Client: The target is a fibronectin type-III domain-containing protein from Sauria, possibly just one domain of it: MPDFINYTPASPSAPRVVDTTMHSISLAWSKPTYDGGADLLGYVLEMKEEGSEQWYRAHTTATLRNAEFIVTGLKTNQKYQFRVAATNVNGMSEFSESSAEIEPVERIGNLKT

The starting binder is a nanobody: QVQLQESGGGLVQAGGSLRLSCAASGRGFSDYDMGWFRQAPGKEREFVATVMGISGRTVYADFVKGRFTLSRDNAKNMVYLQMNSLKPEDTAVYYCGAAKFGYYYGDEDEYDYWGQGTQVTVSS

Predicted complex (target, then binder):
Amino acid sequence: MPDFINYTPASPSAPRVVDTTMHSISLAWSKPTYDGGADLLGYVLEMKEEGSEQWYRAHTTATLRNAEFIVTGLKTNQKYQFRVAATNVNGMSEFSESSAEIEPVERIGNLKT
Amino acid sequence: QVQLQESGGGLVQAGGSLRLSCAASGRGFSDYDMGWFRQAPGKEREFVATVMGISGRTVYADFVKGRFTLSRDNAKNMVYLQMNSLKPEDTAVYYCGAAKFGYYYGDEDEYDYWGQGTQVTVSS
Repeated sequence: MPDFINYTPASPSAPRVVDTTMHSISLAWSKPTYDGGADLLGYVLEMKEEGSEQWYRAHTTATLRNAEFIVTGLKTNQKYQFRVAATNVNGMSEFSESSAEIEPVERIGNLKT
Repeated sequence: QVQLQESGGGLVQAGGSLRLSCAASGRGFSDYDMGWFRQAPGKEREFVATVMGISGRTVYADFVKGRFTLSRDNAKNMVYLQMNSLKPEDTAVYYCGAAKFGYYYGDEDEYDYWGQGTQVTVSS
């Protein structure tokens, strides 16, 4: 059998905001364009607070199965950034670009006039 | 590009029920927030309810007061608005709209695609 070098995946797209509440931010991203020659096993989503240099995992599980996640328990009046990496049997990709700063806010349905 | 078609409107007596449907075609239905708006003659289109695409969360206008229930079926590309305890004030053309994320889910300008509308008439 010829030897094929298997790689980690390419990075996913930066996470995008798809919903917010006062204490949560819902995110989605695109899977990598290249899986590294092995099936994707999942994603690692990291977050940091505005004013911090420290990234930390946004979820309690080892990885996320889907290219989406709802981050709960967030502080009001705090902005957050997010980044995501993909995994396969060969390891973890580089992290995506960071998201824009996102604040958990209640979205507006009641337009006053 | 998304195409939307409402159905299920009609004439009903006050206190009655109707179920509106919105059929979507095109790619990426599950990514869209799907809203219902209504427009009575001489009035501006007003927000009724929206169900978020990814999160699945539902939000309602205050005047709904638990009378309407919104749901979606991503496998069938369908949105359903169950309307109960209908009042004559609910008489309007009901429109289904689709939007990507925006902070103002009650603003019709946030919605990129619209159906043709379905008439709901509630007699007193």

Where do they meet?

Consultant: With each chain numbered sequentially, the site spans target strand residues 16 to 21, 26 to 28 and 68 to 70, plus loop residues V105, R107, I108, G109 and L111. The binder's D31 and D33, in CDR1, form salt bridges with target R16 and R107, respectively. CDR2 lies against the strands, while CDR3 covers target V17 to D19 with F101 and follows the loop through backbone hydrogen bonds. All structures and binding outcomes here come from computation, and none is a measurement.

Client: The starting design is our incumbent, the best so far. What does a swap of D to T at position 107 do?

Consultant: It underperforms in silico. This CDR3 residue rests against target L111 both before and after, but its neighbor G106 loses a backbone hydrogen bond to target I108. The branched threonine may disturb the local backbone.

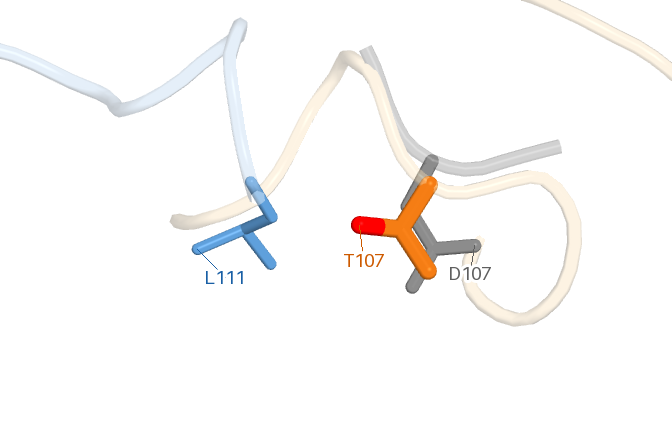
D to T at binder position 107 beside target L111, with the old side chain gray, the new one orange and target residues blue. Throughout, dashed lines are the polar contacts of just the one model drawn; a bond that most other predictions lack is treated as absent in the text.

Client: How about D to I at position 31, G to D at 102 and Y to G at 105, together?

Consultant: That design is far less likely to bind, by the model, and has no reliable placement on the target. In the incumbent, D31 pairs with target R16, G102's backbone hydrogen-bonds to target R107, and Y105 lies along target R107, I108 and G109. Losing a charge pair or a large ring could be costly, but this round cannot separate the three swaps.

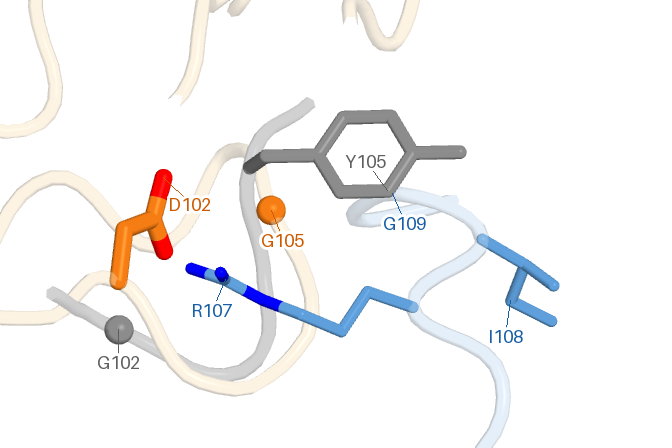
Y to G at position 105 and G to D at 102, with target R107, I108 and G109.

Client: And Y to N at position 103?

Consultant: The modelled interface deteriorates. In CDR3, Y103 contacts target V105 and shares a backbone hydrogen bond with target I108. Asparagine gives up both for a backbone bond to target R107. Binder Y104 and Y105 pick up contacts, while M52, I54 and G102 each lose one. A small polar side chain seems a poor partner for the target's valine.

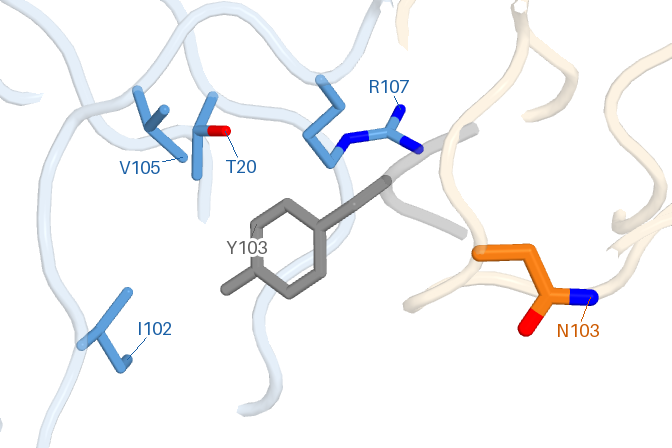
Y to N at position 103, with target T20, I102, V105 and R107.

Client: What happens with G to S at position 102?

Consultant: Predicted binding is essentially unchanged, so the incumbent stays. Serine makes the same backbone hydrogen bond to target R107 as glycine, and there appears to be room for its small side chain.

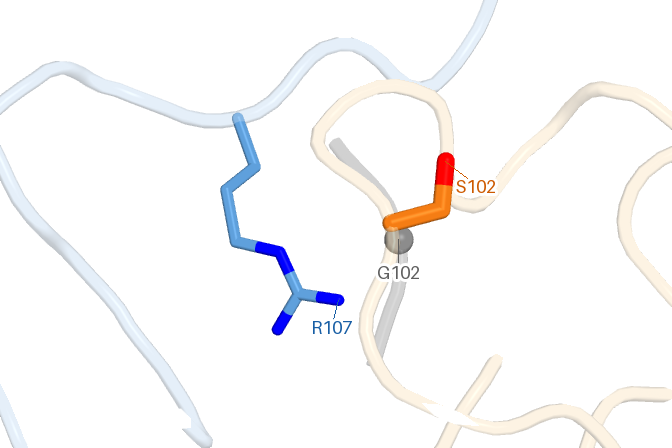
G to S at position 102, with target R107.

Client: Suppose the swap is Y to M at position 103.

Consultant: It is about level with the incumbent in silico and is not adopted. Methionine preserves the contact with target V105 and the backbone bond to I108, and also reaches target R107. Set beside asparagine, this suggests that nonpolar surface matters here and a ring is optional.

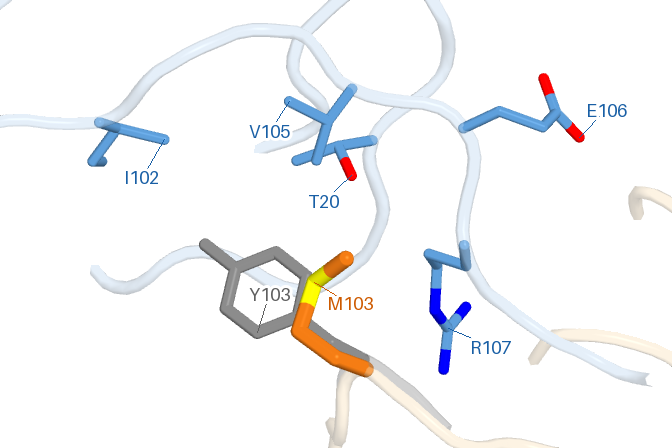
Y to M at position 103, with target residues including V105, E106 and R107.

Client: What of a round combining R to H at position 57, F to Y at 101 and G to D at 106?

Consultant: It is a much poorer predicted binder, and the model cannot settle on a complex. The incumbent's R57, in CDR2, forms salt bridges with target D19 and E106 and hydrogen-bonds to T20's backbone. F101 covers target V17, V18, D19 and R107, and G106 bonds to the backbone of target I108. Any of these could be disrupted, so no single swap takes the blame.

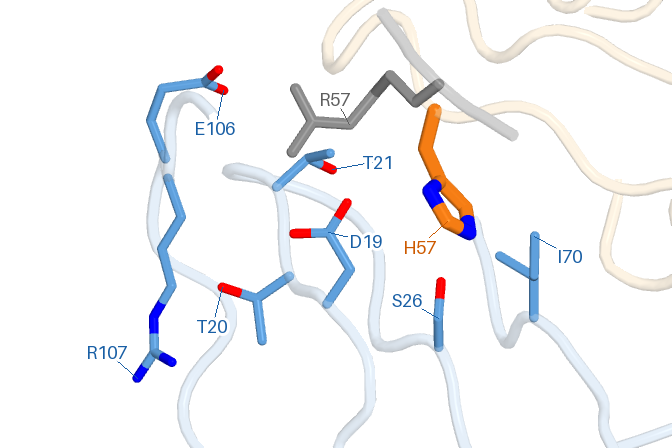
R to H at position 57, with target residues including D19, T20, T21 and E106.

Client: What about G to Q at position 106, alone?

Consultant: It is predicted to bind far more weakly. No dependable pose remains to show what becomes of glycine's backbone bond to target I108. Perhaps CDR3 passes too close to the target for a side chain, or needs a backbone shape that glycine adopts most easily.

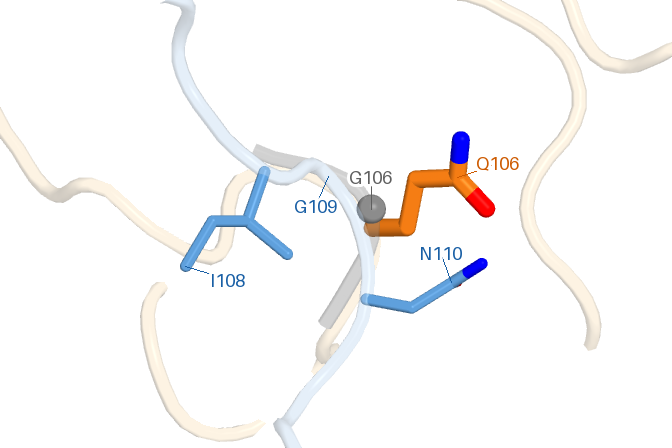
G to Q at position 106, with target I108, G109 and N110.

Client: And G to R at position 106?

Consultant: This also underperforms badly in silico, again with no trustworthy pose. Neutral, positive and, in combination, negative replacements have all fared poorly beside target I108. I infer that space or backbone geometry matters more here than charge.

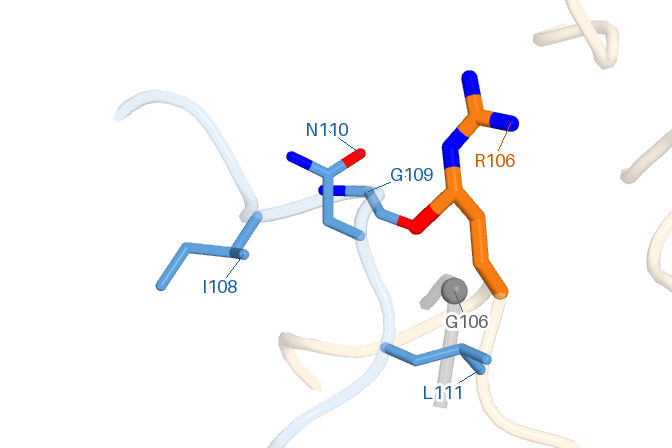
G to R at position 106, with target I108 through L111.

Client: How does the binder fare with S to F at position 55, Y to L at 103 and Y to F at 105?

Consultant: The modelled interface improves, and this becomes the incumbent. In CDR2, S55 hydrogen-bonds to target D19, whereas F55 spreads over target V18, S26, E68, F69 and I70. L103 and F105 retain the contacts of the tyrosines they replace. Binder F101 adds a contact with target T20, and R57 loses its salt bridge to target E106. Covering a partly hydrophobic strand surface with a ring is a plausible source of the gain, but the swaps are not isolated.

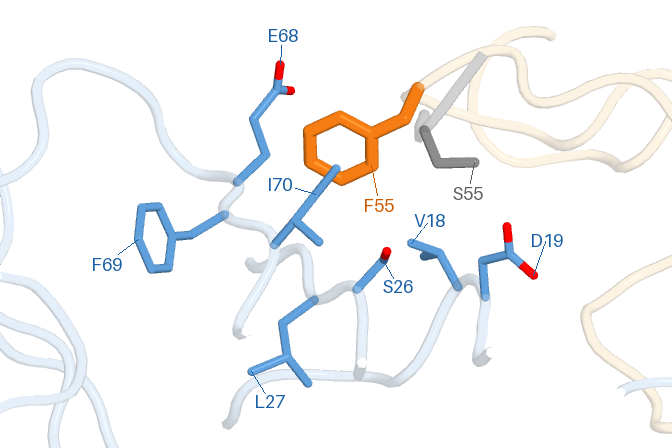
S to F at position 55, with target residues including V18, D19, S26, E68, F69 and I70.

Client: From that incumbent, what does R to P at position 57 give?

Consultant: A design much less likely to bind, by the model, which finds no convincing pose. Arginine holds target D19 by a salt bridge and T20 by a hydrogen bond to its backbone. Proline's side chain can do neither, and it may also distort the binder's backbone.

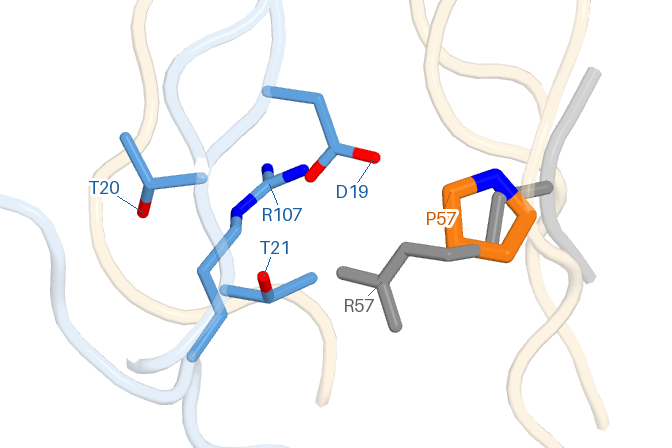
R to P at position 57, overlaid on the incumbent's pose, with target D19, T20, T21 and R107.

Client: And M to T at position 52?

Consultant: The prediction hardly moves, and methionine stays. In the incumbent this CDR2 residue sits against target D19 and R107, which the shorter threonine only grazes. Methionine's contacts there apparently contribute little.

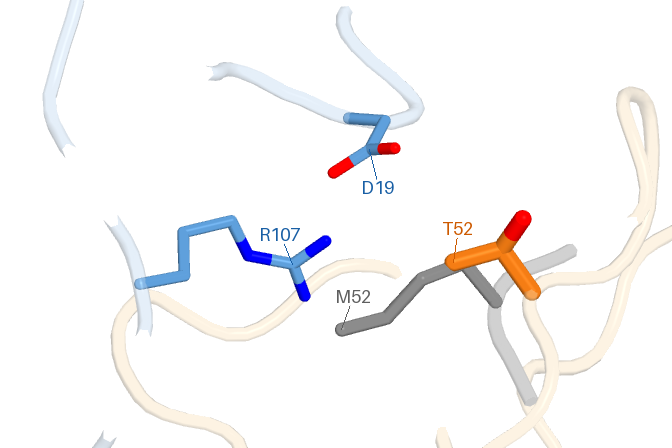
M to T at position 52, with target D19 and R107.

Client: What about D to E at position 107?

Consultant: It is predicted to bind more weakly. The binder's D107 has no consistent target contact in this incumbent, and glutamate merely brushes target L111 and K112. Some contacts appear elsewhere, including binder F47 with target I108. However, L103 trades its backbone bond with target I108 for one with R107, and I54 and F101 each lose a contact. Since threonine also costs a bond to I108, aspartate may help hold CDR3 in shape.

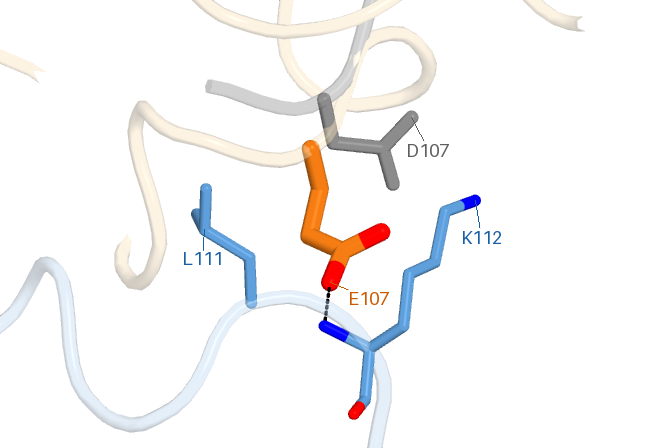
D to E at binder position 107, with target L111 and K112.

Client: How does L to F at position 103 compare?

Consultant: It is a poorer predicted binder. Both residues touch target V105 and keep the backbone bond to I108, so the contacts do not explain the drop. Leucine remains.

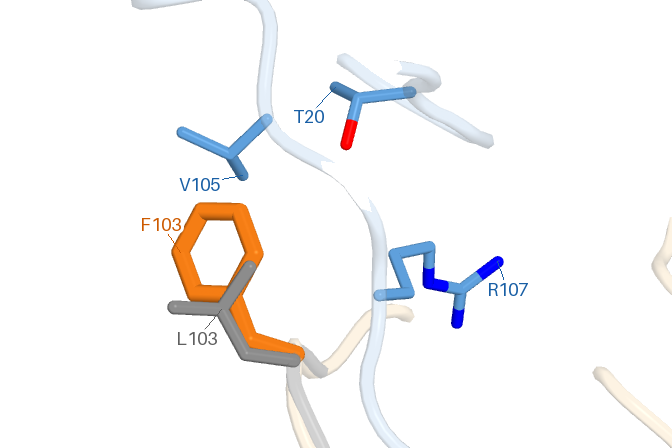
L to F at position 103, with target T20, V105 and R107.

Client: And F to Y at position 105, restoring the starting residue?

Consultant: It outperforms the incumbent in silico and takes its place. Either ring lies along target R107, I108 and G109, with the same backbone bond to I108. The hydroxyl might suit a partly exposed position, though no new contact shows why. This suggests that the earlier triple swap owes its gain to position 55, position 103 or both.

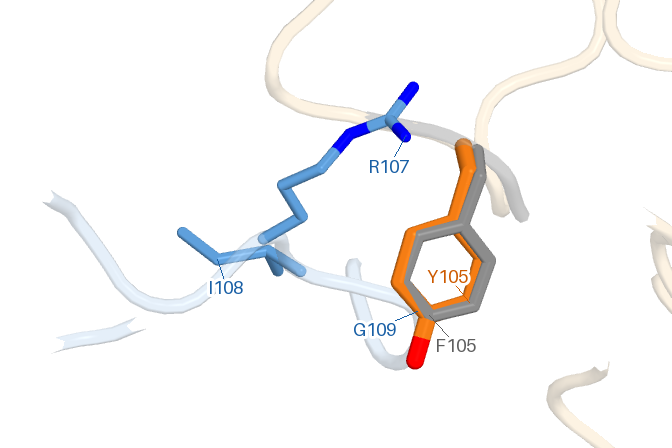
F to Y at position 105, with target R107, I108 and G109.

Client: What does R to F at position 57 do?

Consultant: The modelled interface deteriorates sharply, leaving no credible pose. Phenylalanine offers bulk but cannot replace arginine's bonds to target D19 and T20. Every replacement tried here fares poorly, histidine as part of a combination, which suggests those bonds outweigh any repulsion from the target's nearby R107.

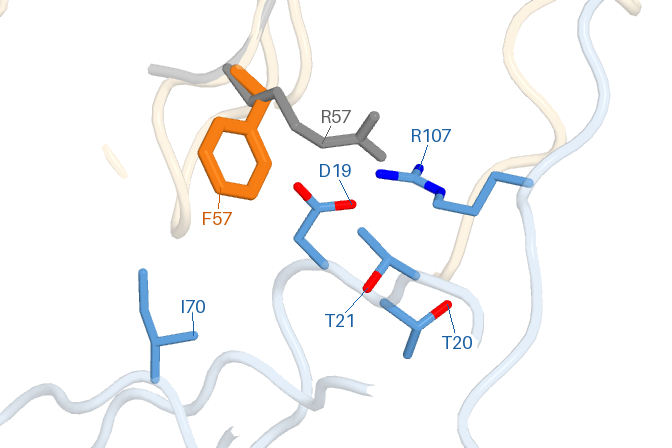
R to F at position 57, overlaid on the incumbent's pose, with target D19, T20, T21, I70 and R107.

Client: And M to F at position 52?

Consultant: It is predicted to bind more tightly and becomes the incumbent. Its partners are still target D19 and R107. A flat, rigid ring may fit against the arginine better than either methionine or threonine, though the unchanged contacts leave that an inference.

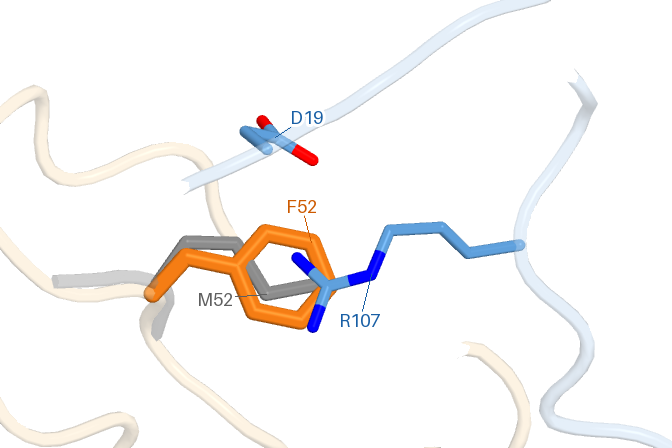
M to F at position 52, with target D19 and R107.

Client: Which design comes out best overall?

Consultant: That one, a far better predicted binder than the start, with a confidently modelled interface. It carries M to F at position 52, S to F at 55 and Y to L at 103: QVQLQESGGGLVQAGGSLRLSCAASGRGFSDYDMGWFRQAPGKEREFVATVFGIFGRTVYADFVKGRFTLSRDNAKNMVYLQMNSLKPEDTAVYYCGAAKFGLYYGDEDEYDYWGQGTQVTVSS

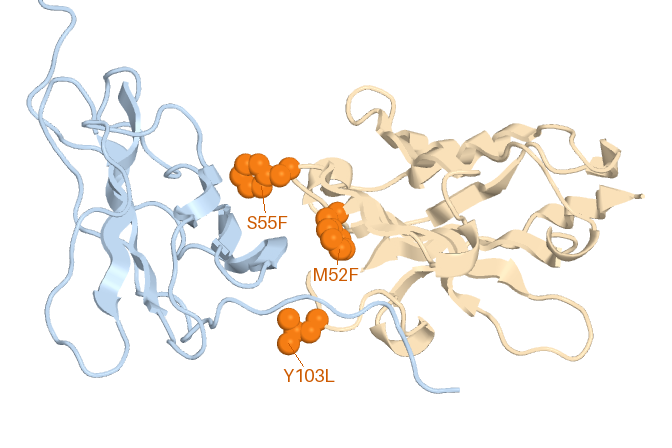
The final complex, target pale blue and binder pale orange, with side chains that differ from the start as orange spheres.

Client: So what does this target want from a binder?

Consultant: The predictions favor charge pairing flanked by rings. Keep binder R57 for target D19 and T20. D31 and D33 pair with target R16 and R107, and F101 covers target V17 to T20, though none of the three is tested alone. In CDR2, phenylalanine is favored at 52, against target R107, and probably at 55, over the strand surface around target V18 and I70.

In CDR3, the predictions favor preserving the backbone bonds to target I108. That means glycine or serine at 102, a nonpolar side chain such as leucine at 103, tyrosine at 105, glycine at 106 and aspartate at 107. Avoid removing the arginine at 57, adding bulk at 106, placing asparagine or phenylalanine at 103, or changing the binder's D107 to threonine or glutamate.